Biochemist: The target is an AraC family transcriptional regulator from Paenibacillus.

Target sequence: MSHDGRRGHDSEAEARGVIEFRSEQELQAHLPCKVYRLDQSIGNIWDHTHDYIQIWYVLKGEFKHTINHHSYHMVKGNLFIIPPFAVHRVEMVAGQEVEIIGCEFLPHFVLDPAERDGERGVDFSYLEQFLMDEKQSTPKVALTGDTDIQVGRLLQEMLEEYQHTRRYYELVLKADLLRLLAIIIREYTKPADKTSEEDDRVEKYRDVITSVTEYIHLHYAEELRLERLCREFSLSKTYFCYLFKRFTGKTFNDYLIDLRVRKAVDCLLESDMSITEICFGVGFNDLAYFSRIFKRHTGLSPSQYKKKAPGRLE

Starting minibinder: MKNKKYLELTPEEKKELLELQKKFVKENVDKYDEEDLFYKFMDYLKDYGSRSENSSKVFNQTYKELKK

Structure prediction before any mutation:
């Protein structure tokens, strides 16, 4: 964004029609959180971004919310989460009465650095990954039943607390927001049904798994554990493994091994690196294991493959 | 109100900002379509340092009033 489509006239965010709202203008320094109610009078808000997290909950009506080029139809009971710096827009439907409760906050309001290591019970690393993913693939949560009622009441209580500023209201707001986030995470990670409804539900995670594979392609040569990926992408281990195999056709371990072998082939064909250098350079840590896996995948040992490479034999 | 945070504006400064915003929209409403005017409006307010989410509400309310 913004600032006007080319780097020649304004700074970064000026890239044609993307407006940046800043926490310095929107949030008080001592309380990096605000809660508010909006109606249809806010009108359209064209492409914009902000450096804080935004949660909107729809009490009434409908409108269109677009994030990362994907449009979502918002109706009563829907909750929408916008991570920092995600470009989005809001388009009101003519003649619709709309009511929304919004909550905006900086991550440090709810994230405790002492809790990042997971040593104090709740794994805030997962919450941080959930909140900070600029490529959020599933920003919309459709609440139903008792959960919808619970969230609606909680947000109304947060709004009252923010407006009346009673003694300890900052602490109450923080507690309420943490509770809200826990409820949202539970809904986001619910197991899908096994029907066509399950297919629709998991399809929203396709962009997430695409991002996971991109991350693997950047980090394949490092020690890349499943726990790191689950933390980075804010998914439970069980759900990650399910989604990953569903969208890639392979387990994480098989995917990583296949990628490393393909990169080793590239190195054998395109460089003068020794087999030992290639083995460790693509992320294996045992030469004998590497040779066995390579042969399993290509039909030839690394030495045999190097010897028979097209440009090297004749 | 130049280079002040919106939250730090006095009620009088907020009133002055409101009138400045309405004037800009009124003077330009016939020159641009809604989306283009919105981006020009927000760019105009960048020089004041007081651009905020409230500015979006003011724009849309003013624009709707003028296009009745």

All structures and binding outcomes here are computed, not measured.

The first trial pairs D43N with K57R. Binder Asp43 has no steady contact, and Lys57 grazes target Ser41 and Ile42. Would this variant outcompete the starting design, our reference?

Structural biologist: Plausibly not; they look evenly matched in the predictions. Asn43 brushes target Glu14, while Arg57 hydrogen-bonds to Ser41 and rests against Ile42, apparently adding little. Neither swap is kept.

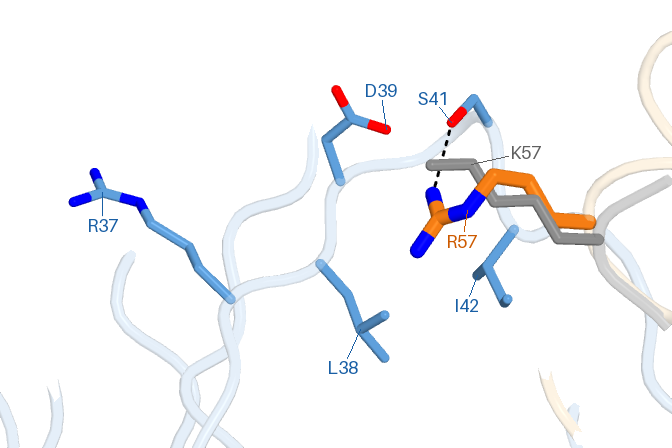
K57R near target Leu38, Ser41 and Ile42, with the old side chain gray, the new one orange and target residues blue. Here and below, any dashes link polar atoms that lie close in one sampled model; the text follows the consensus of the predictions, so the two can differ.

Biochemist: Binder Asn60 lies against target Ile42 and Gly43. Verdict on N60Q?

Structural biologist: Predicted neutral, so Asn60 stays. The longer glutamine keeps those contacts and hydrogen-bonds to the target's Asn44 backbone. Either amide seems to suit this spot.

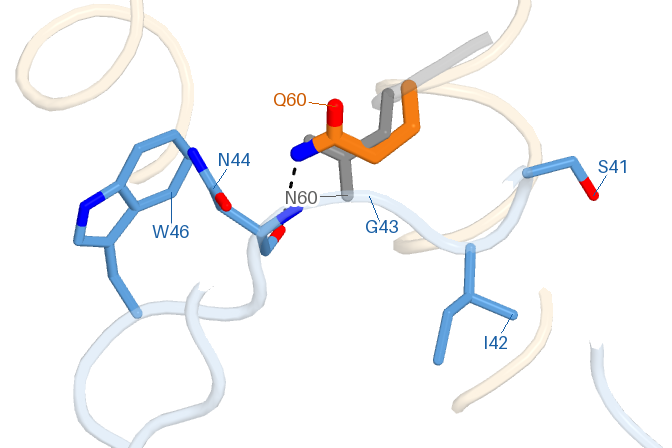
N60Q beside target Ile42, Gly43 and Asn44.

Biochemist: Binder Tyr39 touches target Ile19 and Trp46 and hydrogen-bonds to the Asp47 backbone. Does Y39F cost us anything?

Structural biologist: Yes, predicted binding drops, and we keep tyrosine. Phenylalanine still meets all these residues, plus Gly17, but lacks the hydroxyl for that hydrogen bond, which probably explains the loss.

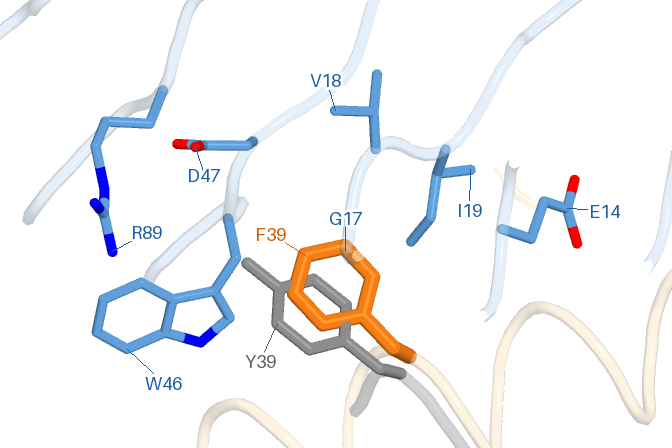
Y39F among target Gly17, Ile19, Trp46 and Asp47.

Biochemist: Back to binder Lys57, at the fringe of target Ser41 and Ile42. Does K57F leave binding unchanged?

Structural biologist: Yes, essentially unchanged in the model, so lysine stays. The ring settles against target Leu38 and Ile42, yet the position appears tolerant of very different side chains.

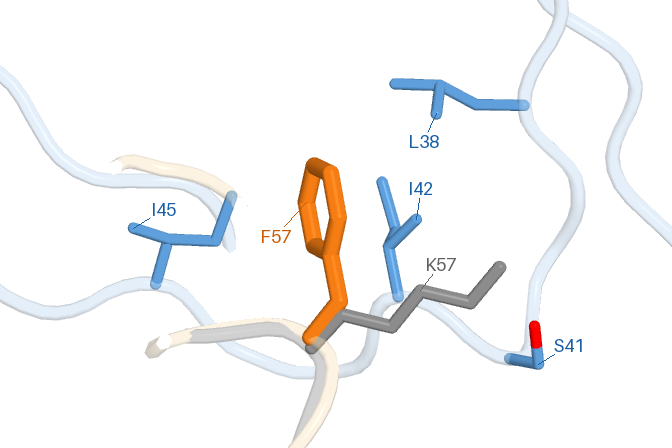
K57F near target Leu38, Ser41 and Ile42.

Biochemist: Binder Lys4 has no steady contact, while Glu35 leans on target Trp46 and forms a salt bridge with Arg89. Is K4M with E35L likely to strengthen binding?

Structural biologist: No, the pair is predicted to weaken it and is dropped. Met4 finds no partner. Leu35 touches target Trp46 and Arg16 but cannot pair with Arg89. I suspect the missing charge, though the swaps aren't separated.

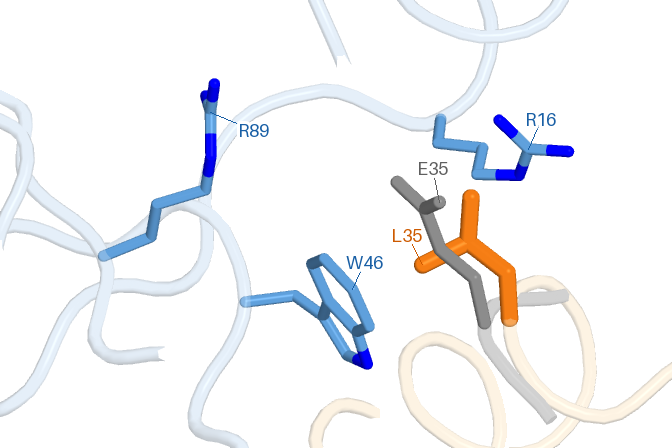
E35L with target Arg16, Trp46 and Arg89.

Biochemist: Take the same binder residues, the unengaged Lys4 and the salt-bridged Glu35. Statement: K4E with E35N would impair recognition of the target. True?

Structural biologist: True, and severely, in the prediction, so both are discarded. The model cannot place this binder reliably, leaving no contacts to interpret. Losing the acid at 35 again fits, but the charge reversal at 4 may contribute.

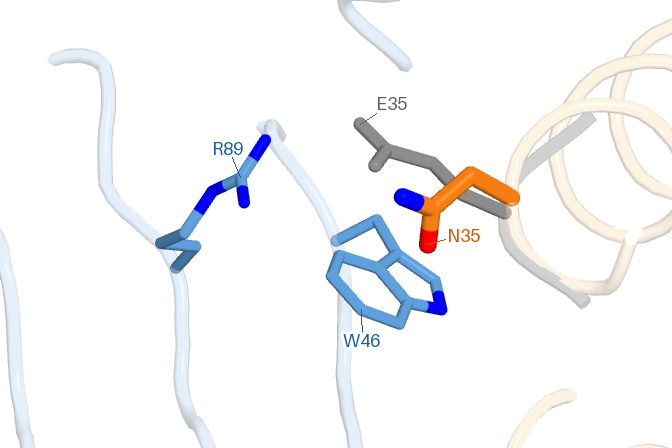
E35N laid onto the earlier design's pose, beside target Trp46 and Arg89.

Biochemist: Binder Phe38 nestles against target Ile19, Ile45 and Trp46. Would F38T outcompete the reference?

Structural biologist: No, it is predicted to lose, so Phe38 remains. Threonine reaches only Trp46. A small, polar side chain presumably leaves this hydrophobic patch poorly covered.

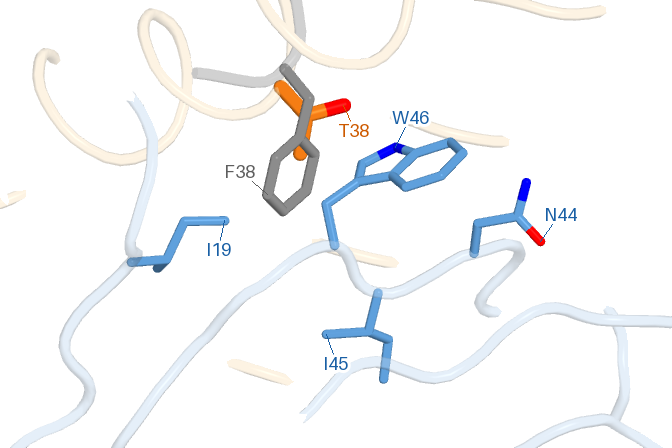
F38T facing target Ile19, Ile45 and Trp46.

Biochemist: And the verdict on F38I, replacing that same ring on the target's Ile19, Ile45 and Trp46 patch?

Structural biologist: Detrimental in the model, and not kept. The binder adopts a different pose, with Ile38 against target Lys237, Thr238 and Cys241. That suggests hydrophobicity alone is insufficient at the original site, where the ring's size and shape may matter.

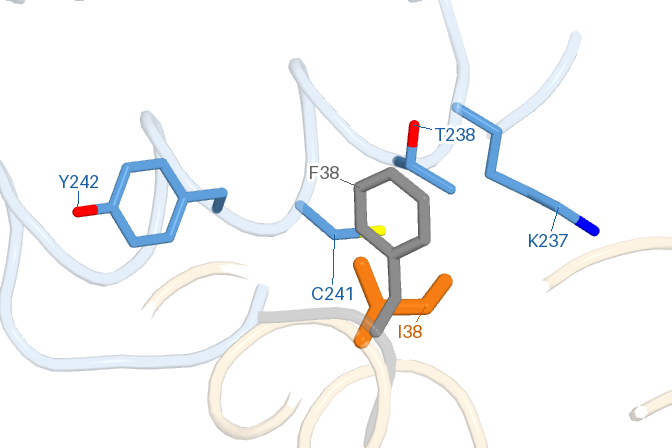
F38I with the old binder laid onto the new pose, near target Lys237, Thr238 and Cys241.

Biochemist: Binder Asn54 makes no lasting contact with the target. Does N54R cost us anything?

Structural biologist: No, it gains predicted binding and becomes the reference. Arg54 forms a salt bridge with target Glu26, which likely outweighs having target Lys34 nearby. Elsewhere, binder Glu35 gains a hydrogen bond to Trp46, and binder Arg51 meets Phe21.

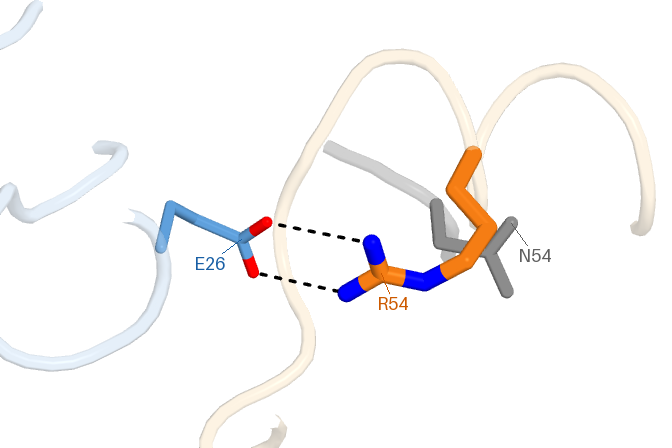
N54R beside target Glu26.

Biochemist: In this reference, binder Phe38 touches target Ile45 and Trp46, while Tyr39 meets Trp46 and bonds to the Asp47 backbone. Does F38Y with Y39H leave binding unchanged?

Structural biologist: No, computed binding goes down, and the reference stands. Tyr38 covers target Ile19, Ile45 and Trp46, but His39 touches only Ile19. Losing the Asp47 bond echoes Y39F, although either swap could be responsible.

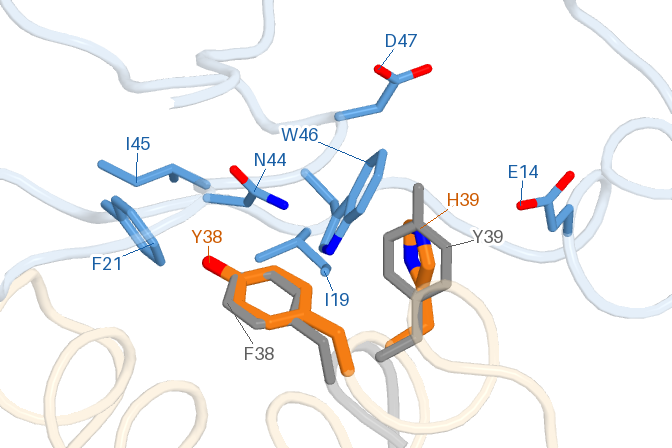
F38Y and Y39H around target Ile19, Ile45, Trp46 and Asp47.

Biochemist: Binder Tyr39 again, with its hold on target Trp46 and Asp47, plus Gln61, which skims Ser41. Is Y39K with Q61K likely to strengthen binding?

Structural biologist: No, predicted binding falls sharply, so neither is kept. Lys39 bonds to the target's Gly17 backbone, abandoning Trp46 and Asp47, and Lys61 has no steady contact. Removing the tyrosine is a plausible cause, but Q61K may share it.

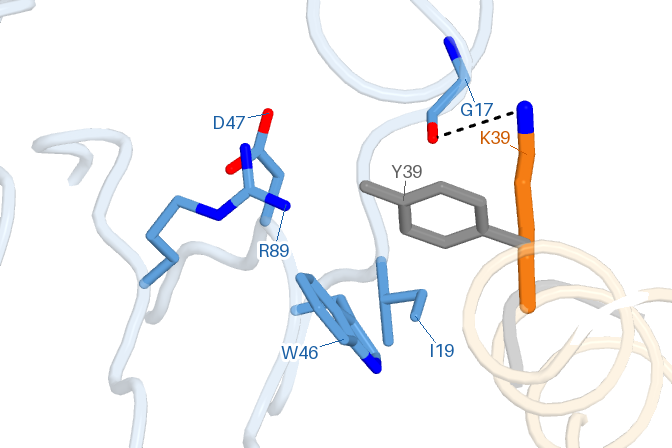
Y39K near target Gly17, Trp46 and Asp47.

Biochemist: Binder Ser56 hydrogen-bonds to the backbone of target Ile42 and Asn44 and touches Ile45; Gln61 just reaches Ser41. Statement: S56M with Q61N would impair recognition. True?

Structural biologist: True, the modelled loss is large, and both are dropped. Met56 lies against target Phe21 and Ile45 without serine's hydrogen bonds, while Asn61 still skims Ser41. Methionine may be too long here, but the contacts don't settle the cause.

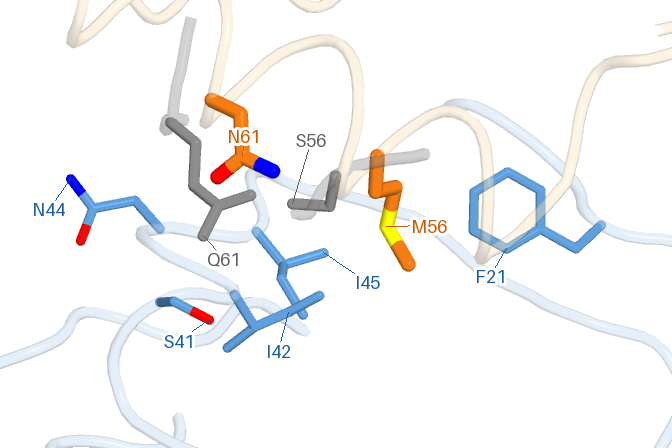
S56M and Q61N near target Phe21, Ser41, Ile42 and Ile45.

Biochemist: Binder Glu53 touches target Leu38 and Trp56, hydrogen-bonds to Gln54 and sits near the like-charged Glu104. Ser56 has its backbone bonds to target Ile42 and Asn44. Would E53L with S56V outcompete the reference?

Structural biologist: Yes, the predictions say it would, and it becomes the reference. Leu53 meets target Tyr36 and Ile42, and Val56 fits against Phe21, Ile42 and Ile45. Nonpolar packing and relief of charge repulsion probably outweigh the lost hydrogen bonds, though neither swap can be credited alone.

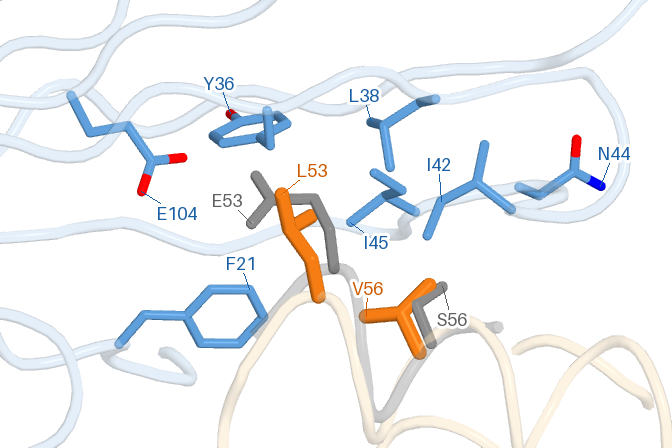
E53L and S56V among target Phe21, Tyr36, Ile42, Ile45 and Glu104.

Biochemist: Binder Lys57 now rests against target Ser41 and Ile42. Verdict on K57R?

Structural biologist: Neutral by prediction, so lysine stays. Arginine touches only target Ile42, again suggesting a tolerant position.

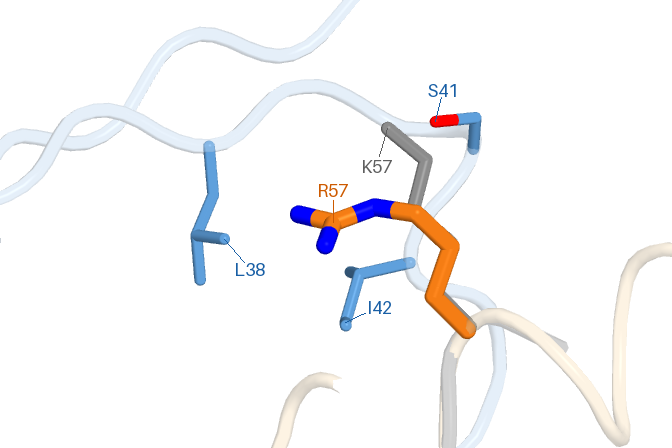
K57R beside target Leu38, Ser41 and Ile42.

Biochemist: Which design is best overall?

Structural biologist: The one carrying E53L, N54R and S56V. It is predicted to bind far better than the start, with a confidently modelled interface.

Final sequence: MKNKKYLELTPEEKKELLELQKKFVKENVDKYDEEDLFYKFMDYLKDYGSRSLRSVKVFNQTYKELKK

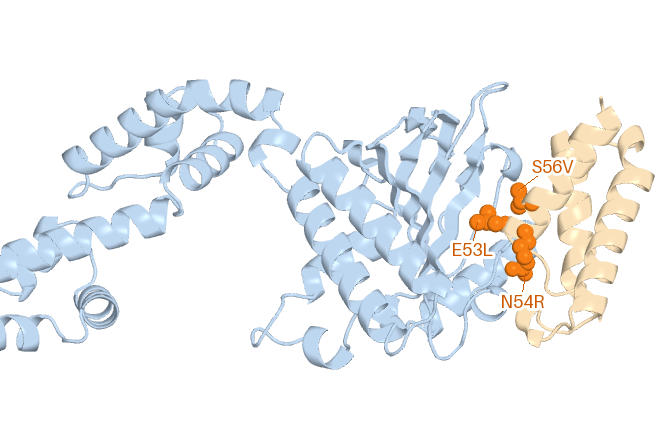
The final complex, with the target pale blue, the binder pale orange and side chains that differ from the start as orange spheres.

Biochemist: So what does this target want from a binder?

Structural biologist: The predictions favor covering its hydrophobic residues, with complementary charges alongside. On the binder's second helix, that means phenylalanine at 38 against target Ile45 and Trp46, tyrosine at 39 bonding to the Asp47 backbone, and probably an acid at 35 for Arg89. Binder Met42, never varied, covers Ile19 and Phe21.

On the third helix, they favor leucine at 53 together with valine at 56, around target Ile42, and arginine at 54 for Glu26. Binder position 57 accepts lysine, arginine or phenylalanine, and 60 either amide.

They argue against shrinking Phe38, replacing Tyr39 or neutralizing Glu35, and more tentatively against a long side chain at 56 or an acid near target Glu104. Extra contacts alone don't guarantee better predicted binding.